The target is an IclR family transcriptional regulator from Desulfovibrionaceae.

Target sequence: MKESNANAATLRCLRIVEMMAGRVLDGLSNKDLADALRCPPPTVSRDLDTLMRAGWVQRLETGRWSLTPRPLQVAQAYSNHVTRTTTRIAELNQRIVSGALAMGGTGAA

Starting binder sequence: MSEFARGILDLMASEMRSKLDRHIERMARAGGLSPEQVEALREEADAGVEQFIREFVEEEERRSS

The two are predicted to dock like this:
């Protein structure tokens, strides 16, 4: 069955990244990943190659795998954009609400 | 950029939009905002998401050269 092979691979890659986030110093082996994901080692090898070509993982001198800085950089960019955008929305909303309150509540001259 | 990077970008942008929409809905309800006022907040949210997407794509293109 080839139902959503691309979807399955993407989800598996994300799970690999999550697992590696807990093992930053030592990394994880193909076997560690295959065992945890209940996937054949060749499937995990393909996923690791995909992640490496995307720049998200690197192969250590030990043969184990760990994250590069890229996933952290992406997460930080996401967080920064959410923070900036939320702040700007809150400021705009406050001006809207203050104007409405001034007209409806305390119309000081 | 890779199919994986595209997939991640789509997921993160969708999540960011969803989060911002929930915030705007709460503010609109609490403040009794008109549809026009809600649209102003949504434009700001859209700009933030677009900027995230732009930065992501630019970095992916820089790294692939």
């Amino acid at each position: 069955m080839k139902e959503s092979n691309a979807n399955a691979a993407t989800l598996r890659c994300l799970r690999i990244v999550e697992m590696m986030a807990g093992r930053v110093l030592d990394g994880l082996s193909n076997k560690d990943l295959a065992d945890a994901l209940r996937c054949p080692p060749p499937t995990v090898s393909r996923d690791l190659d995909t992640l490496m070509r995307a720049g998200w993982v690197q192969r250590l001198e030990t043969g184990r795998w760990s994250l590069t800085p890229r996933p952290l950089q992406v997460a930080q960019a996401y967080s920064n954009h959410v923070t900036r955008t939320t702040t700007r929305i809150a400021e705009l909303n406050q001006r809207i609400v203050s104007g409405a309150l001034a007209m409806g509540g305390t119309g000081a001259a | 950029m890779s199919e994986f990077a595209r997939g991640i970008l789509d997921l993160m942008a969708s999540e960011m939009r969803s989060k911002l929409d929930r915030h705007i809905e709460r503010m609109a309800r609490a403040g009794g905002l008109s549809p026009e006022q809600v649209e102003a907040l949504r434009e700001e949210a859209d700009a933030g998401v677009e900027q995230f997407i732009r930065e992501f794509v630019e970095e992916e293109e820089r790294r692939s050269s």

All structures and outcomes here are computed by a prediction model rather than measured, and real binding may differ.

## Trial 1: L20→P and Q51→H

Judge the binder carrying L20→P and Q51→H: does its predicted binding to the target drop?

Result: Yes, it drops sharply, and the starting design remains the current lead. In that design, L20 in the binder's first helix rests against target T85, while Q51 in its second helix lies against target H81. The variant cannot be placed reliably on the target. Proline lacks the backbone hydrogen that a helix needs for hydrogen bonding, so it is the likelier cause, although neither substitution is tested alone.

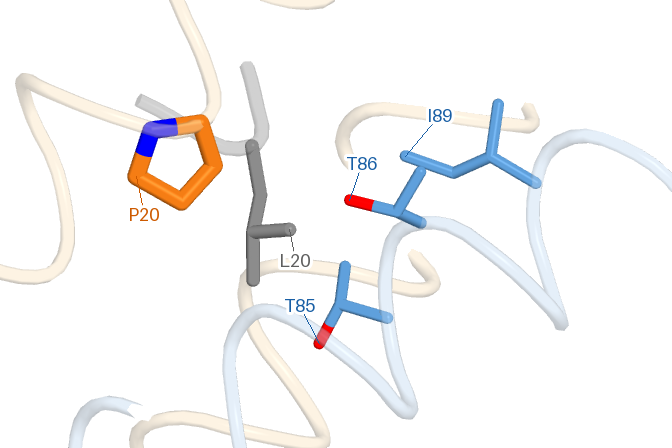
L20→P, with the old side chain in gray, the new one in orange, and target T85, T86 and I89 in blue. The close-ups each come from a single predicted structure, whose polar contacts are dashed; some don't hold up in repeat predictions, and the text doesn't count them.

## Trial 2: E44→Q

Does E44→Q weaken or strengthen the binder's modelled association with the target?

Result: It does neither, and the current lead stays. Binder E44, in the second helix, forms a salt bridge with target R88 and sits against R88 and I89. Glutamine has a similar size but no charge, and it only brushes target T85, R88, I89 and L92. The salt bridge therefore seems to add little.

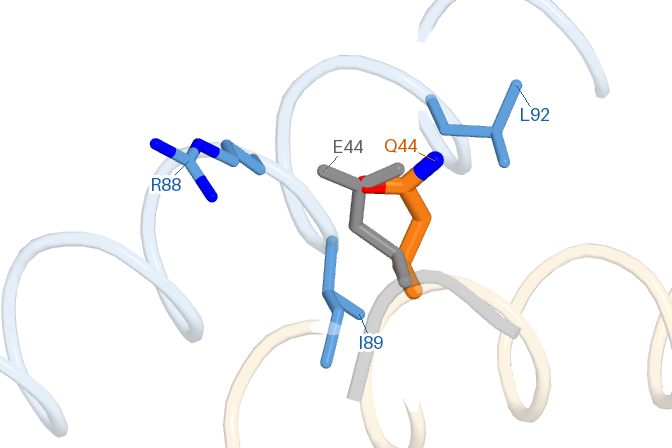
E44→Q beside target R88, I89 and L92.

## Trial 3: E44→I

Can E44→I be regarded as beneficial for predicted engagement of the target?

Result: No, it is inconsequential and is not kept. Isoleucine gives up the salt bridge to target R88 but nestles against R88, I89 and L92. The nonpolar contact may make up for the lost charge pairing, but since glutamine also serves, the simpler inference is that this binder position is tolerant.

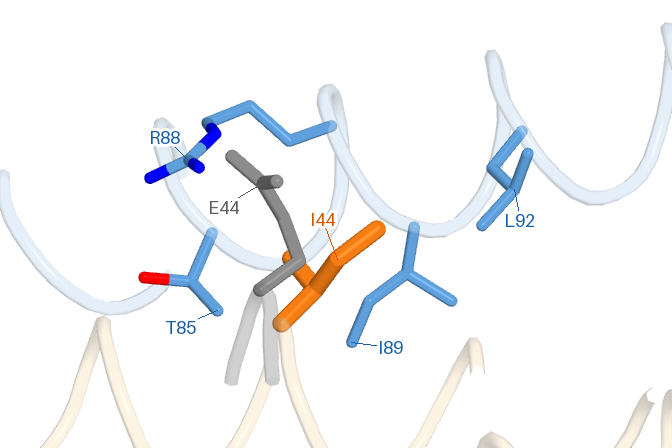
E44→I with target T85, R88, I89 and L92.

## Trial 4: E55→D

Could you say whether E55→D is a favourable change for computed binding?

Result: Yes, it is favourable, and this variant becomes the current lead. Binder residue 55, in the second helix, touches target H81 and hydrogen bonds to it both before and after. Aspartate keeps the negative charge on a side chain one carbon shorter, which might hold the bond with less loss of flexibility. The contacts themselves do not explain the gain.

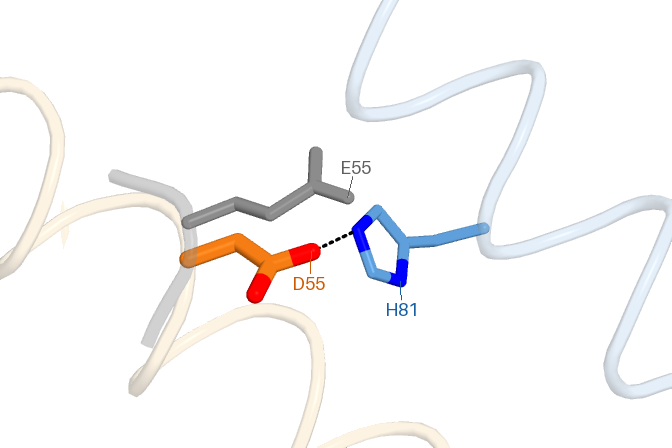
E55→D next to target H81.

## Trial 5: E3→T

Relative to the current lead, is the E3→T variant predicted to be a tighter or a looser binder?

Result: Neither; expected affinity is about the same, and E3 stays. At this position near the start of the binder's first helix, neither glutamate nor threonine keeps a steady contact with the target, which probably explains why the charge can go unnoticed.

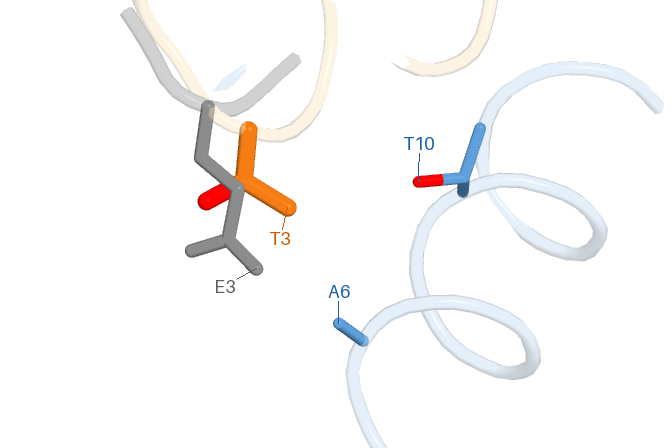
E3→T with target A6 and T10.

## Trial 6: G48→E and E59→W

Do G48→E and E59→W together raise predicted binding?

Result: They don't; they lower it greatly and are discarded. Both positions are in the binder's second helix, where G48 grazes target H81, T85 and R88, and E59 just reaches target R70. The variant has no dependable bound arrangement. Glutamate may not fit where glycine lets the helices approach closely, but the bulky tryptophan could also be responsible.

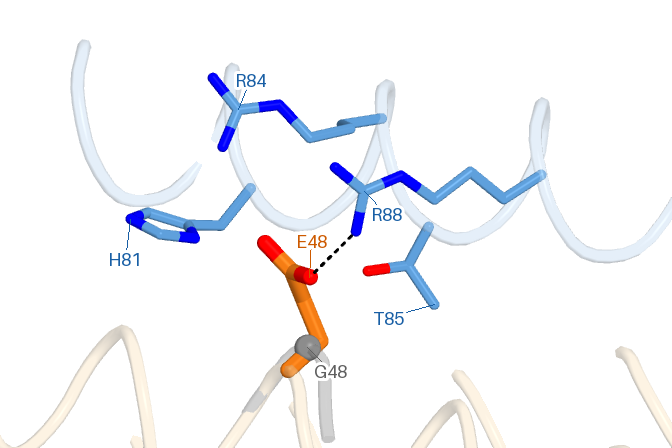
G48→E among target H81, R84, T85 and R88.

## Trial 7: M16→R

Judge the M16→R variant: does modelled binding drop?

Result: Yes, it drops steeply, so M16 is retained. This methionine, midway along the binder's first helix, lies against target Y78, H81 and V82 and makes a backbone hydrogen bond to Y78. With arginine, the model cannot settle on how the binder sits. The likely problem is a charged group entering a snug, largely nonpolar site where it loses access to water.

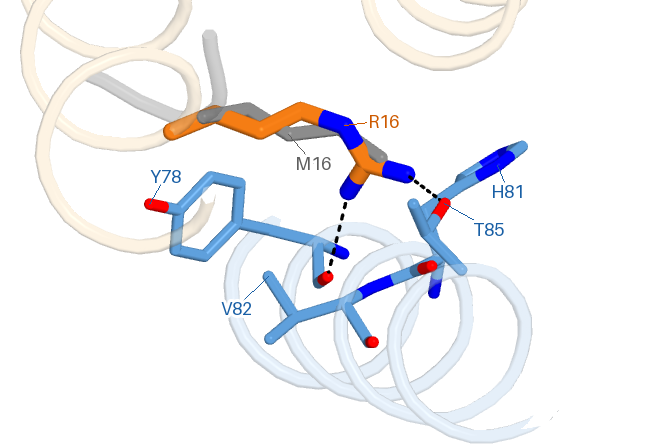
M16→R with target Y78, H81, V82 and T85.

## Trial 8: E3→D and A45→F

Does combining E3→D with A45→F weaken or strengthen the predicted association?

Result: It weakens it severely, and neither substitution is kept. In the current lead, binder E3 has no stable target partner, and A45, in the second helix, only skims target T85 and I89. No trustworthy complex emerges for the variant. Because position 3 tolerates threonine, suspicion falls on the phenylalanine ring crowding a space suited to alanine, though the pair cannot prove this.

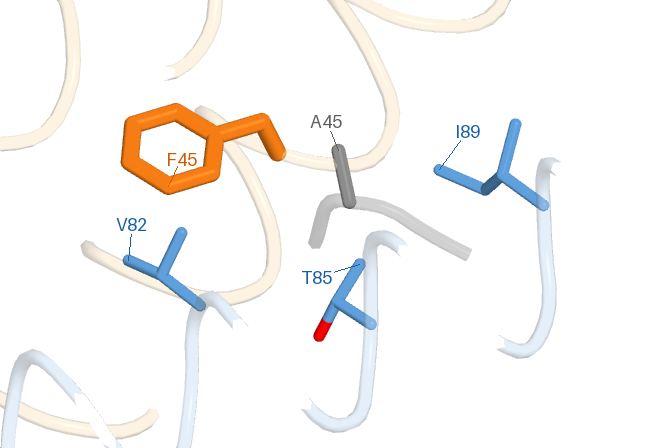
A45→F with target V82, T85 and I89.

## Trial 9: I8→L and F56→L

Can I8→L with F56→L be regarded as beneficial for modelled engagement?

Result: No, the pair is detrimental, and the current lead stands. Binder residue 8, in the first helix, meets target L14 and W56 both before and after, and binder residue 56, in the second, still meets target V74. These unchanged partners do not account for the loss. Leucine branches differently from isoleucine and is smaller than phenylalanine, so the fit could suffer at either site.

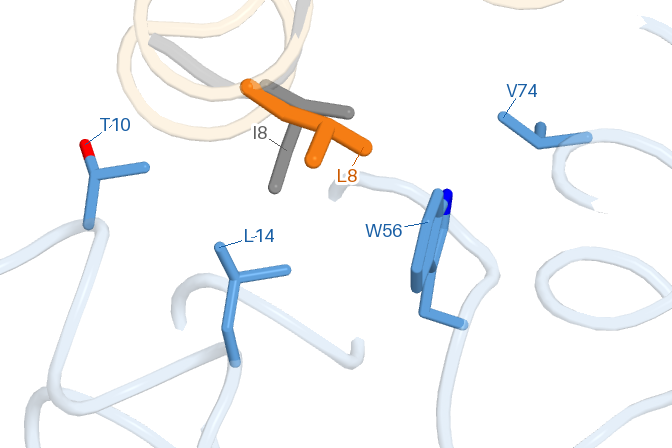
I8→L with target T10, L14, W56 and V74.

## Trial 10: K19→R and M27→F

Would you call K19→R with M27→F a favourable change for predicted binding?

Result: It is neutral and is not carried forward. In the binder's first helix, K19 lightly touches target Y78 and V82, whereas arginine rests more fully on V82. Phenylalanine at binder position 27 covers target I89, A90 and N93, just as methionine does. Each substitution preserves the character of its site, positive or hydrophobic, which may be why the pair is tolerated.

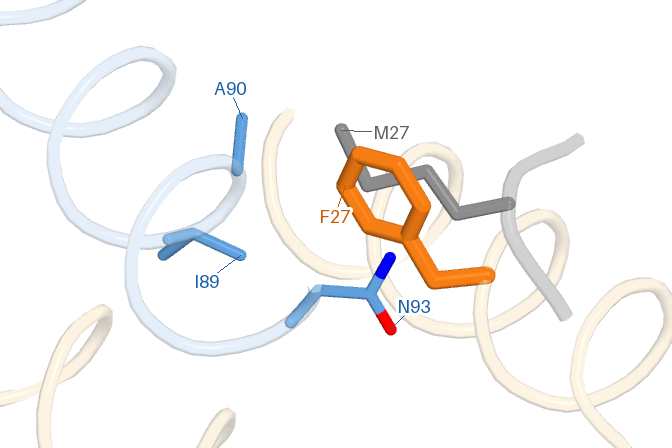
M27→F against target I89, A90 and N93.

## Trial 11: E44→Q and Q51→T

Compared with the current lead, is the variant with E44→Q and Q51→T expected to bind more tightly or more loosely?

Result: Neither; predicted affinity roughly matches, and the current lead is unchanged. Binder Q44 again trades the salt bridge with target R88 for glancing contacts, while T51 takes over the contact of Q51 with target H81. Elsewhere, binder I8 and L11 come to rest on target T10, with no net benefit. Position 51 evidently does not require glutamine.

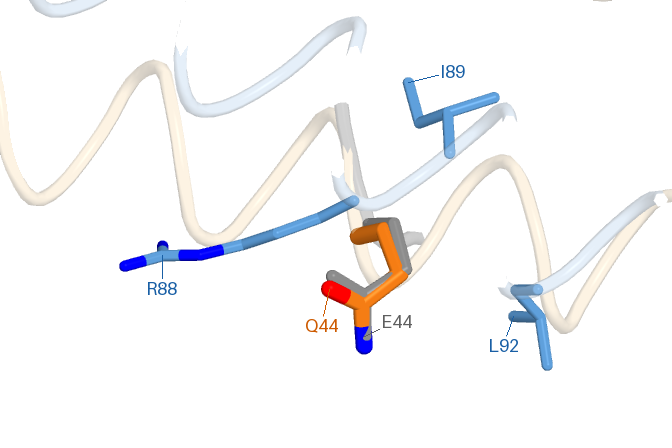
E44→Q with target R88, I89 and L92.

## Trial 12: F4→T

Does F4→T raise computed binding?

Result: It doesn't; it lowers it, and F4 stays. Near the start of the binder's first helix, this aromatic ring spans a mostly hydrophobic patch formed by target C13, T50, L51, A54 and W56. The small, polar threonine reaches only C13. Leaving the rest of the patch uncovered is the probable cost.

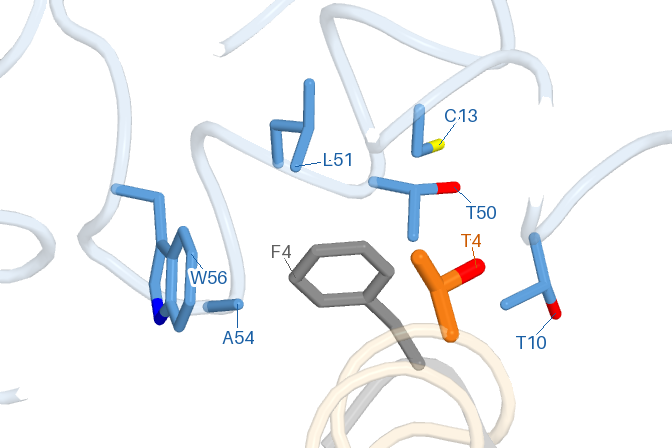
F4→T among target T10, C13, T50, L51, A54 and W56.

## Trial 13: L41→V and E59→D

Judge the variant with L41→V and E59→D: does predicted binding drop?

Result: Yes, it drops, and both are set aside. Binder L41, in the second helix, reaches target I89, L92, N93 and I96, but the shorter valine retains only I89. Binder M27 also loses touch with target A90. Meanwhile, binder D59 forms a salt bridge with target R70, which E59 only brushes. The lost packing plausibly outweighs the new charge pair, though their effects are not separated.

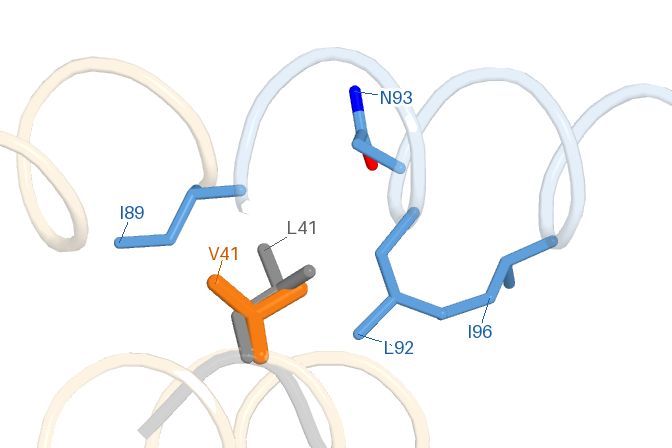
L41→V with target I89, L92, N93 and I96.

## Trial 14: I8→E

Does I8→E weaken or strengthen the computed association?

Result: It weakens it drastically and is rejected. Binder I8 lies against the hydrophobic side chains of target L14 and W56, and with glutamate there the binder's placement becomes uncertain. A carboxylate facing these residues would presumably shed water without gaining a positive partner.

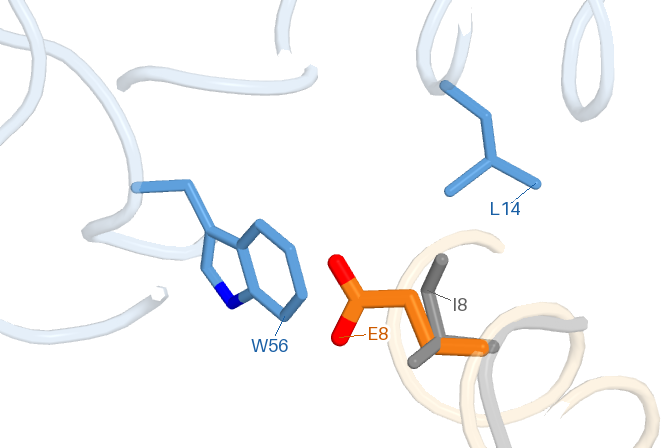
I8→E, laid onto the earlier design's pose, with target L14 and W56.

## Trial 15: F52→M

Can F52→M be counted as beneficial for predicted engagement?

Result: No, it makes little difference, and F52 remains. In the binder's second helix, phenylalanine touches target Y78 and H81, whereas methionine keeps only H81. Binder M16 also gains a contact with target T85. That adjustment may compensate, or a flexible hydrophobic side chain may simply be enough here.

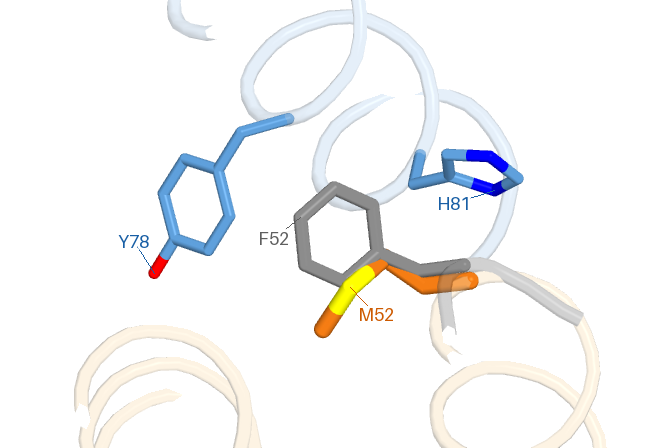
F52→M beside target Y78 and H81.

## Trial 16: E3→R

Could you say whether E3→R is favourable for modelled binding?

Result: It is neither favourable nor harmful, and is not adopted. Like glutamate, arginine at binder position 3 finds no lasting partner on the target. Since both removing and reversing the charge have little effect, this position appears to contribute little in the current lead.

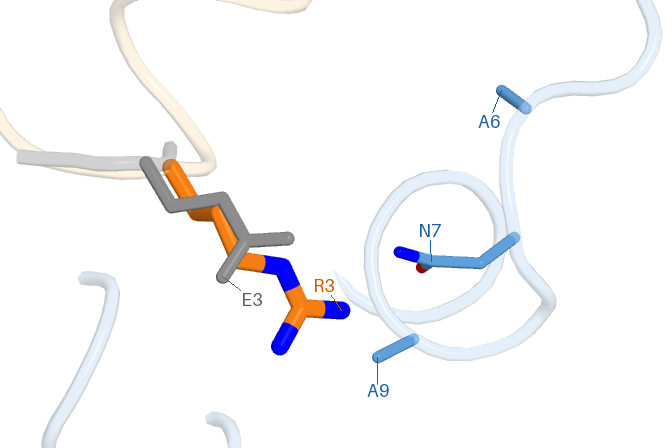
E3→R with target A6, N7 and A9.

## Trial 17: F4→V

Relative to the current lead, is the F4→V variant a tighter or a looser binder in the prediction?

Result: Looser, so F4 is kept. Valine touches target C13 and T50 but misses L51, A54 and W56. Elsewhere, binder E59 settles against target R70, and binder D55 loses its close packing with target H81. Nonpolar valine and polar threonine both fall short, which suggests that position 4 needs size and reach as well as hydrophobicity.

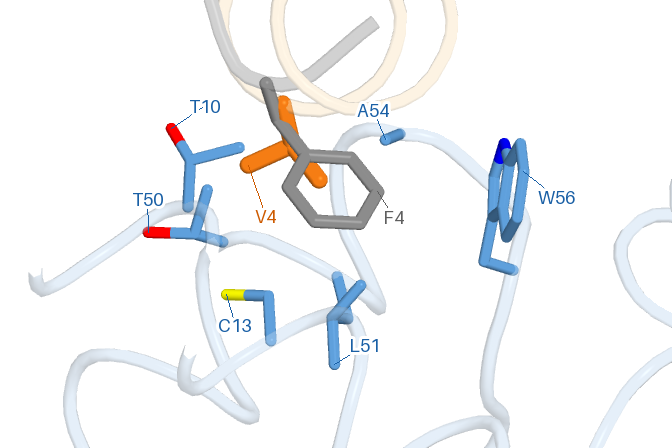
F4→V among target T10, C13, T50, L51, A54 and W56.

## Trial 18: A5→L and G31→N

Do A5→L and G31→N together raise predicted binding?

Result: They do, and both join D55 in the current lead. At opposite ends of the binder's first helix, A5 and G31 have no consistent target contact. Leucine now reaches target A54 and W56, part of the patch that binder F4 occupies. Asparagine hydrogen bonds to target N93 and leans on V97. Each adds chemistry suited to its surroundings, so either or both could underlie the gain.

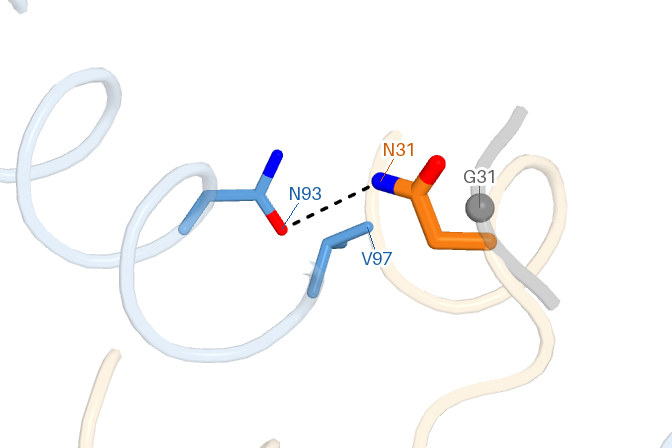
G31→N with target N93 and V97.

## Trial 19: I8→V

Judge the I8→V variant: does modelled binding drop?

Result: No, it climbs, and V8 is carried forward. Binder I8 touches target T10, L14 and W56, whereas valine keeps only W56, so the contacts do not explain the improvement. Valine preserves isoleucine's nonpolar character and its branching next to the backbone. Its smaller size might ease the fit beside binder F4 and the new L5, but that is conjecture.

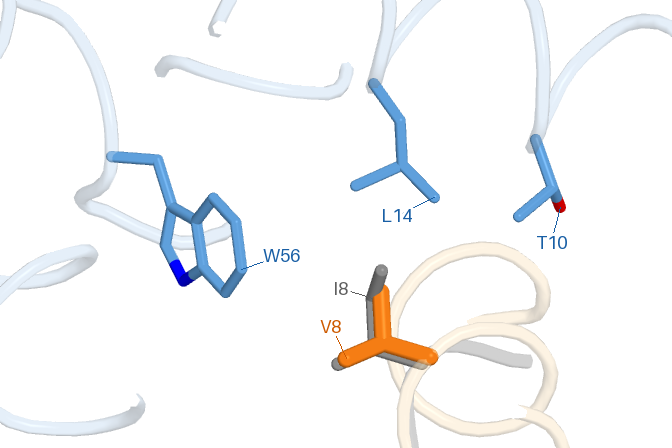
I8→V with target T10, L14 and W56.

## The resulting design

The best design overall carries A5→L, I8→V, G31→N and E55→D. It is predicted to bind far better than the starting design, and its interface is modelled with confidence.

Final binder sequence: MSEFLRGVLDLMASEMRSKLDRHIERMARANGLSPEQVEALREEADAGVEQFIRDFVEEEERRSS

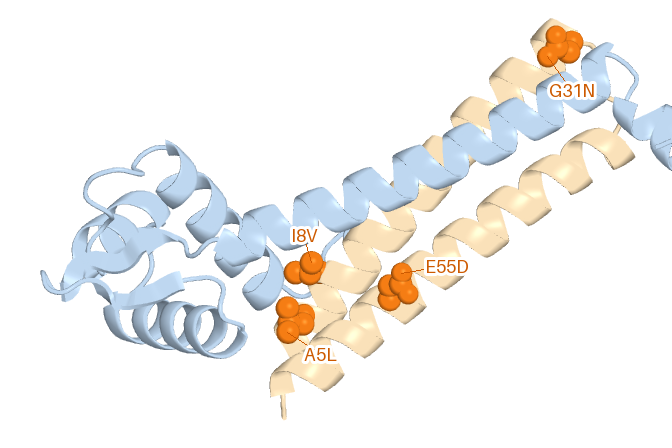
The whole final complex, with the target in pale blue, the binder in pale orange, and side chains that differ from the start as orange spheres.

## What this target wants from a binder

The predictions favour hydrophobic cover of the patch around target W56: a large ring at binder position 4 and a compact nonpolar side chain, preferably valine, at 8. Leucine at 5 is favoured in combination with asparagine at 31, which hydrogen bonds to target N93.

Along the target's helical surface from Y78 to I96, the predictions favour keeping binder M16 and probably L41, with sizeable hydrophobic residues at 27 and 52. Aspartate is preferred to glutamate at binder position 55, facing target H81. Binder positions 3, 44 and 51 accept some variety, although E3 does hydrogen bond to target N7 in the final design. The salt bridge to target R88 appears dispensable.

The predictions argue against arginine at binder position 16, glutamate at 8 and small side chains at 4. On the less certain evidence of paired substitutions, they also discourage proline within the first helix, a shorter side chain at 41, and bulky replacements for A45 or G48.